Designing a minibinder for ribosomal protein bS6

Our starting design is a 91-residue, three-helix minibinder that lies against the strands of small ribosomal subunit protein bS6, from an unclassified Nitrospinota bacterium. Every structure and binding outcome here is predicted by computer, not measured.

The target: MRPYESIFVLKPDLDEKKVDGQIEKVKEFIEKNGGKVITLEKWGKKKLAYIVKKNRFGIYVFIHFESEPALISNLQRNYKLNEDIIRYMTVLYKESAKKAAPEERASSGLQNAEGVTEAEDDMIEGAL

The starting binder: DSKEQKELKREFRKLRKAYRKYKKNPGSKKARKNYRKAKRRFAKALKRFMREDMGMDTKKDAKKNYRKYMMLFRFLLQEVKRLVAEEEAQQ

Predicted starting complex, target first:
């Protein structure tokens, strides 16, 4: 079992009942396929500046869960096939202990004067 | 739209422009520097938006809110790249 984090974005015009239904579908999919949802959070008050097809905004849902790696490809396909989910991303959950990872700076969590960590600086400084 | 949301939208647009120029000329030190600068400005705007509009101060309850910030920052960087790629495919 490995920890994962996932974001999925729902169409902005779904009413609250449909939003809750879609969230439940995703939770049930994870749990029925051997995963365990640890936390889930819906961002409902403010919409981000995200432009998808004609400047639509979305409802963001964050999930922290545990599963076997094999579930991830199935989850991504489940997202892709869902017409109410317009964008999604799933990554490994990098717990504080995950630091053993590649380099000391990522593991140390050092912050500069502006309160950014080494991991944040890596995203900003990195060649993409 | 709040002040922080307007700022976030503006910085997202600037980030898309900077990435587009960097992608067209990845060997340019100027384009790379401008892209990096745009990422930093966007990150600051995102932190302000999360703190002021969503009540998610990355300094308070730091482990939980910082993780949300980092996840969202990574997600939106990927979305910038995807949006630019879509623009190029439509040309």
């Amino acid at each position: 079992m490995r920890p994962y984090e996932s974001i999925f974005v729902l169409k902005p015009d779904l009413d609250e009942k449909k939003v809750d239904g879609q969230i439940e579908k995703v939770k049930e999919f994870i749990e029925k396929n051997g995963g365990k949802v640890i936390t889930l959070e819906k961002w409902g008050k403010k919409k981000l500046a995200y432009i998808v097809k004609k400047n639509r905004f979305g409802i963001y849902v964050f999930i922290h869960f545990e599963s076997e790696p094999a579930l991830i490809s199935n989850l991504q396909r489940n997202y892709k096939l869902n017409e109410d989910i317009i964008r999604y991303m799933t990554v490994l959950y990098k717990e504080s202990a995950k630091k053993a990872a590649p380099e000391e700076r990522a593991s140390s969590g050092l912050q500069n004067a502006e309160g950014v960590t080494e991991a944040e600086d890596d995203m900003i400084e990195g060649a993409l | 739209d709040s002040k922080e949301q307007k700022e976030l939208k503006r910085e997202f647009r600037k980030l898309r422009k900077a990435y587009r120029k960097y992608k067209k000329n990845p060997g340019s030190k100027k384009a790379r520097k401008n892209y990096r600068k745009a990422k930093r400005r966007f990150a600051k705007a995102l932190k302000r938006f999360m703190r002021e509009d969503m009540g998610m101060d990355t300094k308070k309850d730091a482990k939980k809110n910082y993780r949300k910030y980092m996840m969202l920052f990574r997600f939106l960087l990927q979305e910038v790249k995807r949006l630019v790629a879509e623009e190029e495919a439509q040309q």

Binder helix 3 lays M71, L72 and F75 on a hydrophobic patch that includes target I7, W43, Y60, F62 and M89. Around it, binder R67, K68 and E79 form salt bridges with target E5, E41 and R87, respectively. Helix 2 meets the target's acidic tail, while helix 1 makes little contact. Each candidate is built on the best design so far, the incumbent, and compared with it.

What happens with L72N+F73D+F75G, all in helix 3? Predicted binding is about the same, so the incumbent stays. The old side chains reach target W43, the tail and the I7 patch, while their replacements hold no steady contact. The binder adopts a different pose, so this says little about their value in the original one.

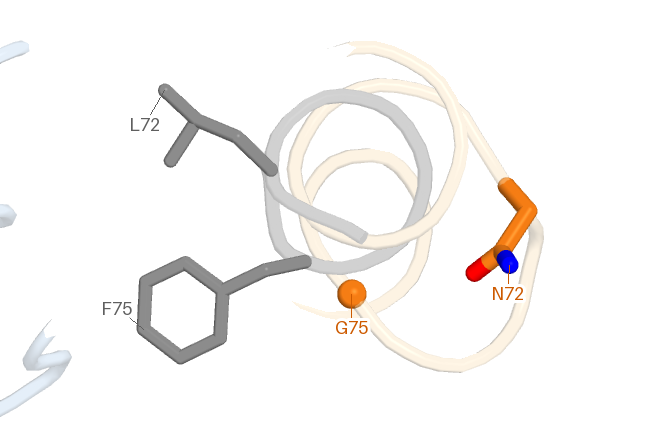
F75G and L72N, with the old binder laid onto the new pose, old side chains gray and new ones orange; target residues, blue in other close-ups, are too distant to draw. The close-ups each come from a single predicted structure, whose polar contacts are dashed; some don't hold up in repeat predictions, and the text doesn't count them.

How about K9R+E79S? Predicted affinity hardly moves, and neither is kept. In helix 1, residue 9 trades target F57 for A49, near the like charge of K47. Serine 79 loses the salt bridge but hydrogen-bonds to target Y50 and R87, which may compensate.

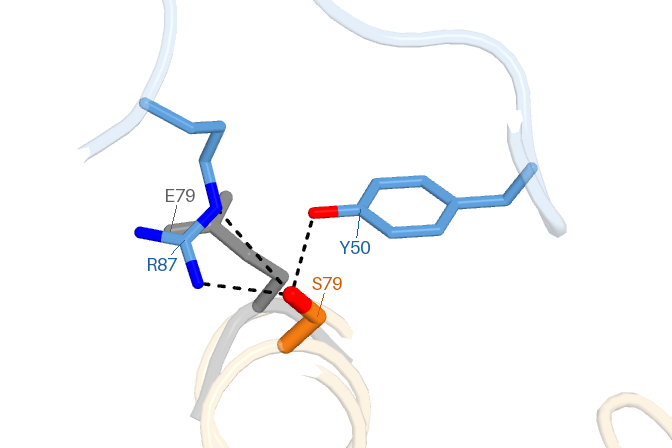
E79S beside target Y50 and R87.

What do you expect from K68R+M71I+L76Y? Predicted binding is stronger, and this becomes the incumbent. Arginine keeps the lysine's contacts with target E41 and W43. Isoleucine touches fewer residues than methionine, settling on target I7, W43 and F62. Where leucine 76 only grazes the surface, tyrosine rests against target A49 and R87. Its extra reach may help, but we cannot divide the credit.

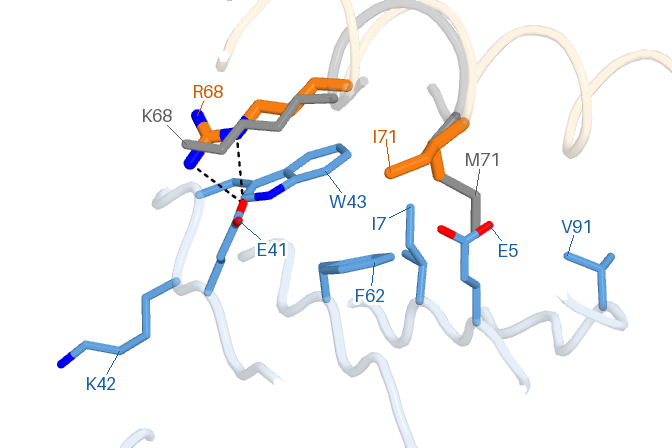
M71I and K68R among target E5, I7, E41, W43 and F62.

Where does K9N+R36A+E79A take us? Predicted affinity stays level, and the incumbent stands. Residue 9 leaves target Y50, residue 36 loses its salt bridge to target E125, and alanine 79 touches Y50 without a hydrogen bond. New contacts from binder D1 and F12 to target K47 and A49 may offset these losses.

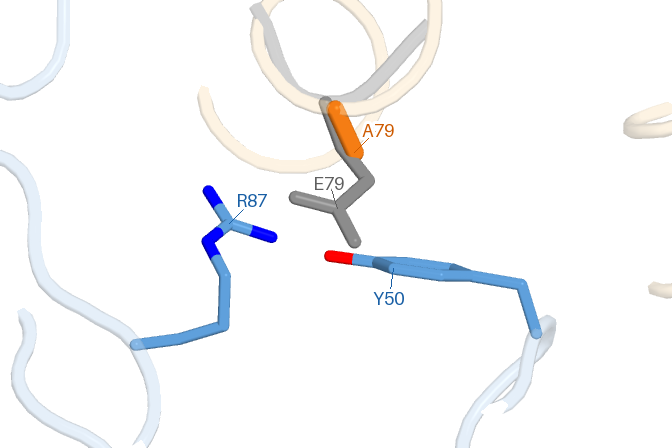
E79A with target Y50 and R87, the old binder laid onto the new pose.

And R36Y+R67M? Predicted binding is weaker, so both are dropped. Salt bridges to target E125 and E5 give way to packing against M123 and F62. Since the E125 bridge also disappears in the previous candidate at no net cost, the E5 bridge is the likelier loss to matter.

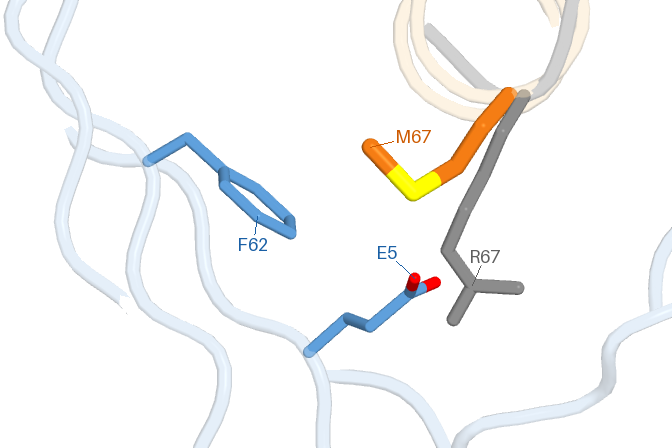
R67M with target E5 and F62, the old binder laid onto the new pose.

What does Q5S+K39M do? It leaves predicted binding much as it is, and is set aside. Both positions give up hydrogen bonds to the target backbone, at L48 and I124. In an apparently even exchange, serine touches target K47 and methionine lies along E120, M123 and I124 of the tail.

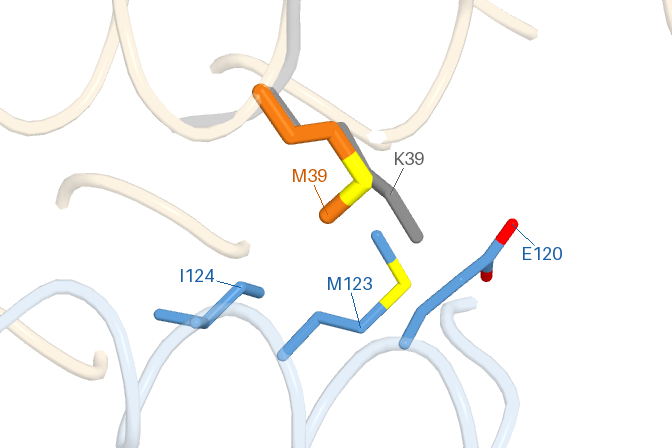
K39M with target E120, M123 and I124, the old binder laid onto the new pose.

Suppose we take K39M+I71Y+L77Y? Predicted affinity falls sharply, and the incumbent remains. Methionine 39 again lies on the tail, where tyrosine 77 leaves target A127 and hydrogen-bonds to E120. Tyrosine 71 bonds to target E5 but abandons I7 and W43. A bulky, polar ring may suit that hydrophobic spot poorly, though position 77 could share the blame.

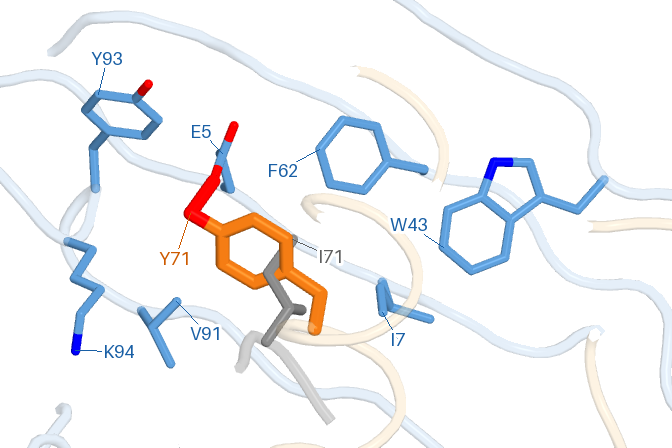
I71Y amid target E5, I7, W43, F62 and V91.

How does K44Y+L72F fare? Predicted binding weakens, and we keep neither. Phenylalanine 72 adds target I7 and Y60 to the leucine's contact with W43. In helix 2, however, tyrosine loses the lysine's hydrogen bond to the backbone of target E114, and other tail contacts go too. More packing at one position need not improve the whole.

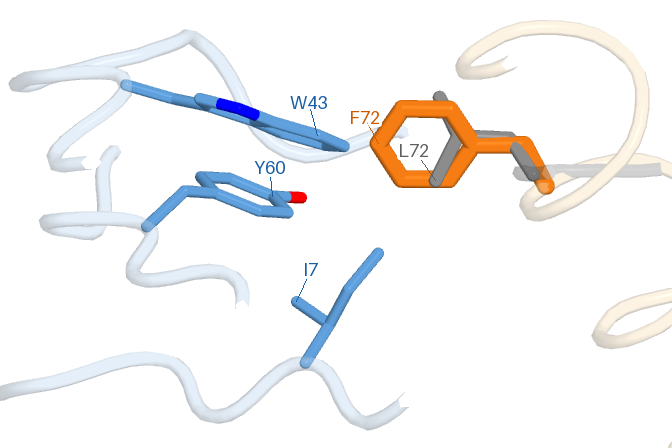
L72F against target I7, W43 and Y60.

What would you guess for Q5S+R74Q? Predicted affinity rises, and both are carried forward. Serine again trades the backbone of target L48 for K47. Glutamine 74 gives up a salt bridge to target E5 and a backbone bond to L92, and rests on M89. As the pose shifts, binder D1 and F12 reach target K47 and A49, but they also do so in candidates that gain nothing, so the contacts leave this result partly unexplained.

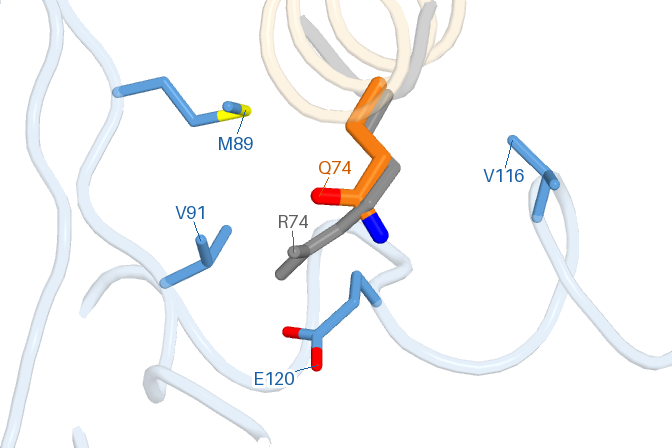
R74Q with target M89, V91, V116 and E120, the old binder laid onto the new pose.

What follows from K63Y+R67L+F75I, along helix 3? Predicted binding is far weaker, and the candidate is discarded with no reliable pose to inspect. In the incumbent, K63 sits near target K98, R67 pairs with target E5, and F75 covers target I7, V9 and R87 through M89. Removing that salt bridge and broad ring together is a plausible cause.

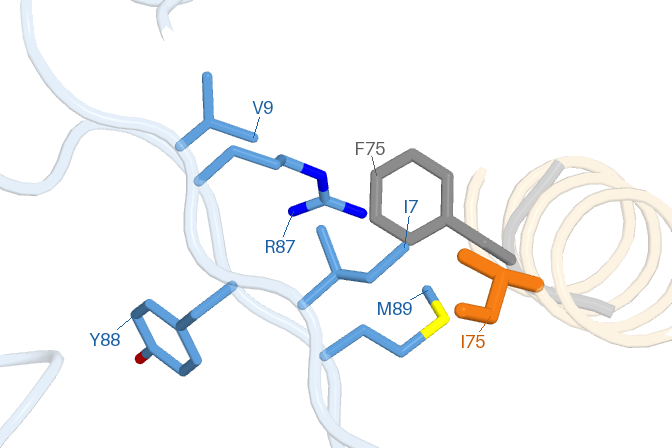
F75I with target I7, V9, R87, Y88 and M89.

And if the substitutions are M56F+Q74R? Predicted affinity is essentially unchanged, as is the incumbent. Loop residue 56 touches target W43 either way. The restored arginine lies on target M89 and V91 without regaining its bridge to E5, which cautions us against calling glutamine essential here.

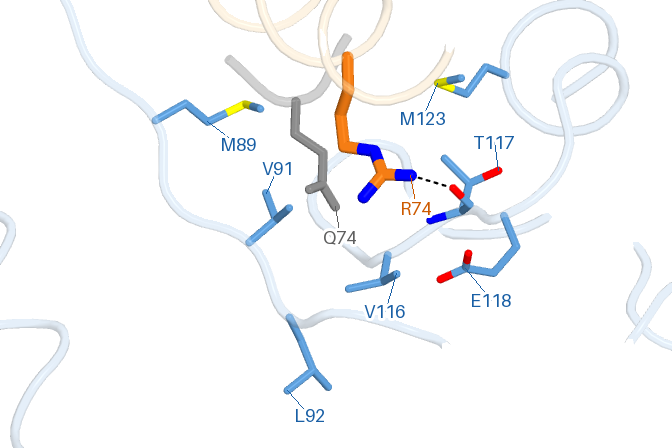
Q74R near target M89, V91, L92 and tail residues including E118.

What comes of K9R+R68K, which preserves both charges? Predicted affinity drops steeply, and the pair is rejected. Lysine 68 retains target E41 and W43. Arginine 9 stays on target A49 but now lies near two positive residues, K47 as well as R56, and binder S5 and F49 lose K47. Repulsion may contribute, yet K9R is tolerated earlier alongside E79S, so the size of the loss is unexplained.

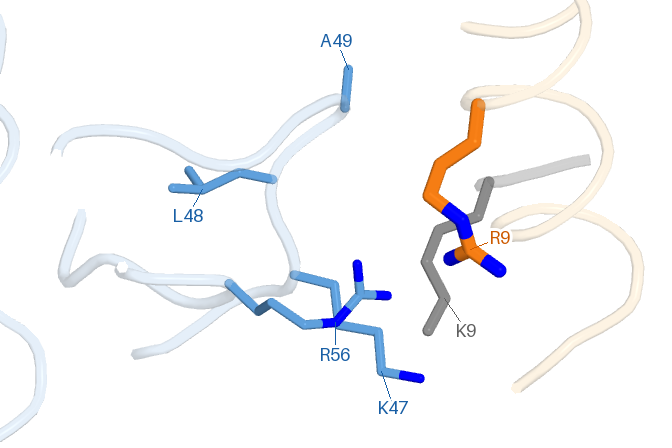
K9R beside target K47, L48, A49 and R56.

How about R68I+E79L+R82Y? Predicted binding is much weaker, and nothing is kept. No dependable pose emerges, so we reason from what is removed: salt bridges to target E41 and R87, and hydrogen bonds from binder 79 and 82 to target Y50. Stripping charged groups from both edges of the patch may be too much at once.

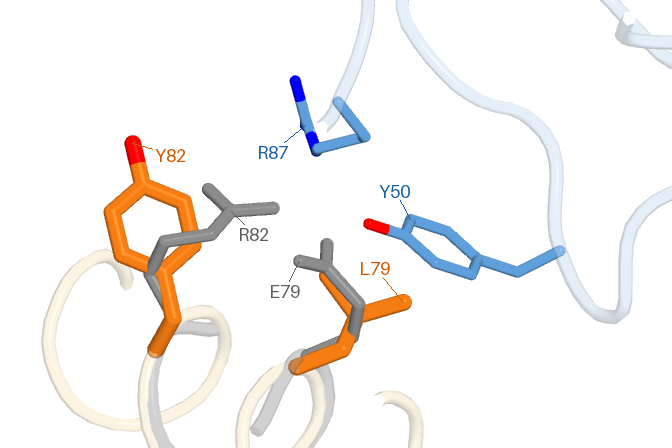
E79L and R82Y with target Y50 and R87, the variant laid onto the earlier design's pose.

Which way does D1E+Y76I go? Predicted affinity falls, leaving the incumbent in place. Glutamate at the binder's tip loses the aspartate's salt bridge to target K47. Tyrosine 76 lies against target A49 and Y50 and hydrogen-bonds to Y60 and the A49 backbone, whereas isoleucine, shorter and without a hydroxyl, only brushes L48. Either loss could matter.

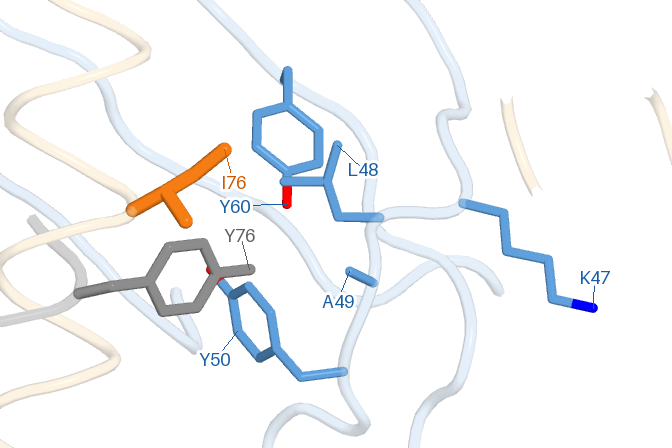
Y76I with target K47, L48, A49, Y50 and Y60.

What about L8Y+Y66F? Predicted binding is stronger, giving a new incumbent. In helix 1, leucine 8 simply touches target A49, while tyrosine covers L48 too and hydrogen-bonds to the backbone of K47 and A49. Binder residue 66 has no stable contact before or after, so position 8 is the likelier source, though it is not tested alone.

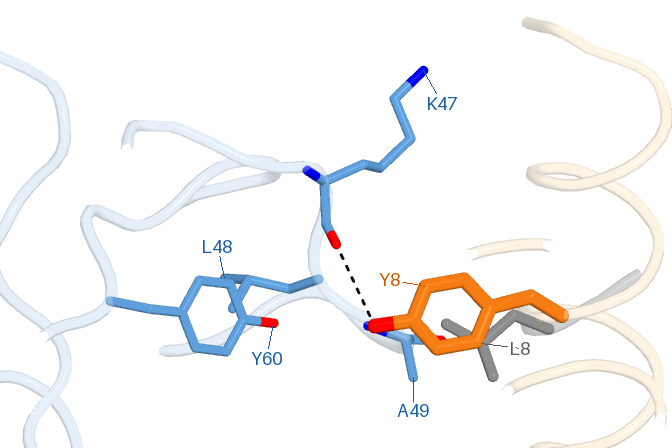
L8Y with target K47, L48, A49 and Y60.

What is your prediction for Q74N+F75V+E79L? Computed affinity falls a long way, and all three are dropped. The shorter asparagine slips off target M89, valine keeps only M89 of the phenylalanine's partners, and leucine loses target Y50 and R87. This stretch of helix 3 seems to surrender packing and polar pairing together.

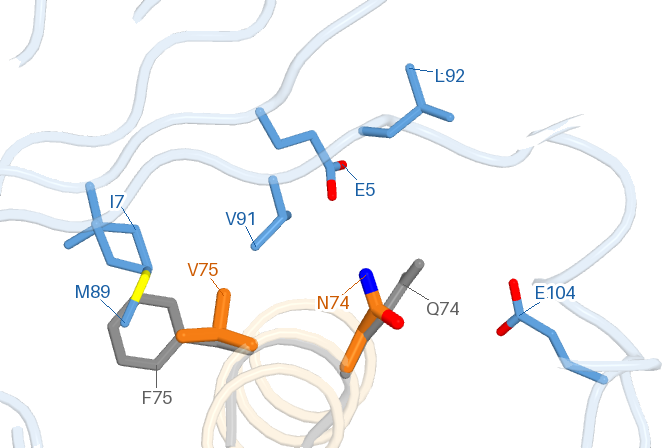
Q74N and F75V with target E5, I7, M89, V91 and L92, the old binder laid onto the new pose.

Where does D1Y+Y69E+K81R land? Predicted binding is far weaker, so the incumbent holds. Tyrosine 1 still touches target K47 but cannot form the salt bridge. Binder positions 69 and 81 have no lasting contact in either form. A new negative charge might be unwelcome given the target's acidic tail, but the contacts do not account for so large a fall.

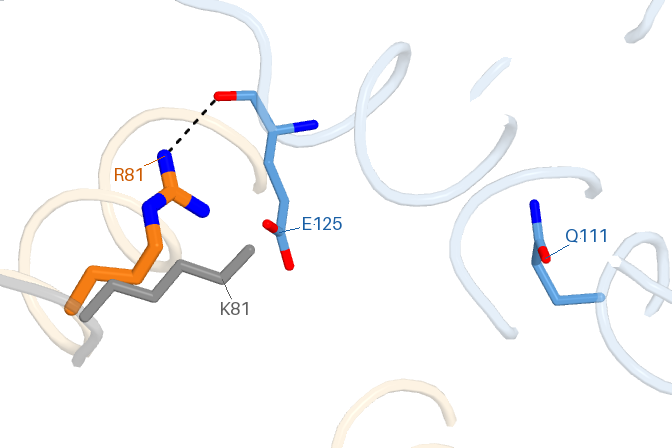
K81R with target Q111 and E125.

What does M56F+T58I do in the loop before helix 3? Predicted affinity is about level, and neither is adopted. Phenylalanine takes over the methionine's contact with target W43, and residue 58 finds no steady partner either way, so the added hydrophobic bulk appears to buy nothing.

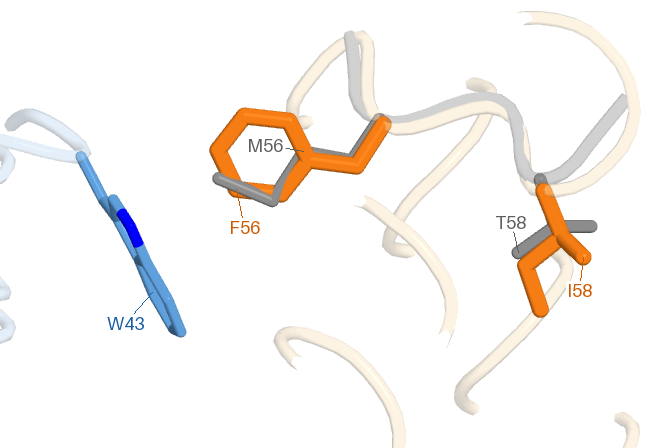
M56F and T58I with target W43, the old binder laid onto the new pose.

The best design overall therefore carries Q5S+L8Y+Y66F+K68R+M71I+R74Q+L76Y. Its predicted binding is far stronger than the starting design's, and its interface is modelled with confidence.

The final binder: DSKESKEYKREFRKLRKAYRKYKKNPGSKKARKNYRKAKRRFAKALKRFMREDMGMDTKKDAKKNFRRYMILFQFYLQEVKRLVAEEEAQQ

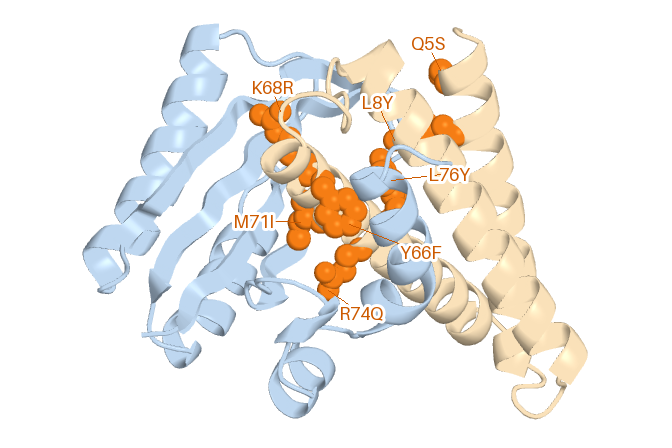
The whole final complex, with the target pale blue, the binder pale orange and side chains that differ from the start as orange spheres.

So what does this target want? The predictions favor a hydrophobic center on helix 3, with binder I71, L72 and F75 covering target I7, V9, W43, Y60, F62 and M89. Around it they favor complementary charges: binder R67 with target E5, R68 with E41, E79 with R87, and D1 with K47. They also favor tyrosines at binder positions 8 and 76, which both pack against the target's K47 to Y50 stretch and hydrogen-bond to its backbone. The final design does without steady contacts to the acidic tail.

There appears to be latitude in the binder for methionine or phenylalanine at 56, glutamine or arginine at 74, and, in earlier incumbents, a small residue at 79. The predictions disfavor combinations that put tyrosine at 71, shrink F75 or Y76 to a branched aliphatic side chain, or replace the surrounding charges with bulky hydrophobic groups. Because every candidate changes several residues, these preferences are inferences, and together they point to a well-covered hydrophobic patch with its polar edges paired.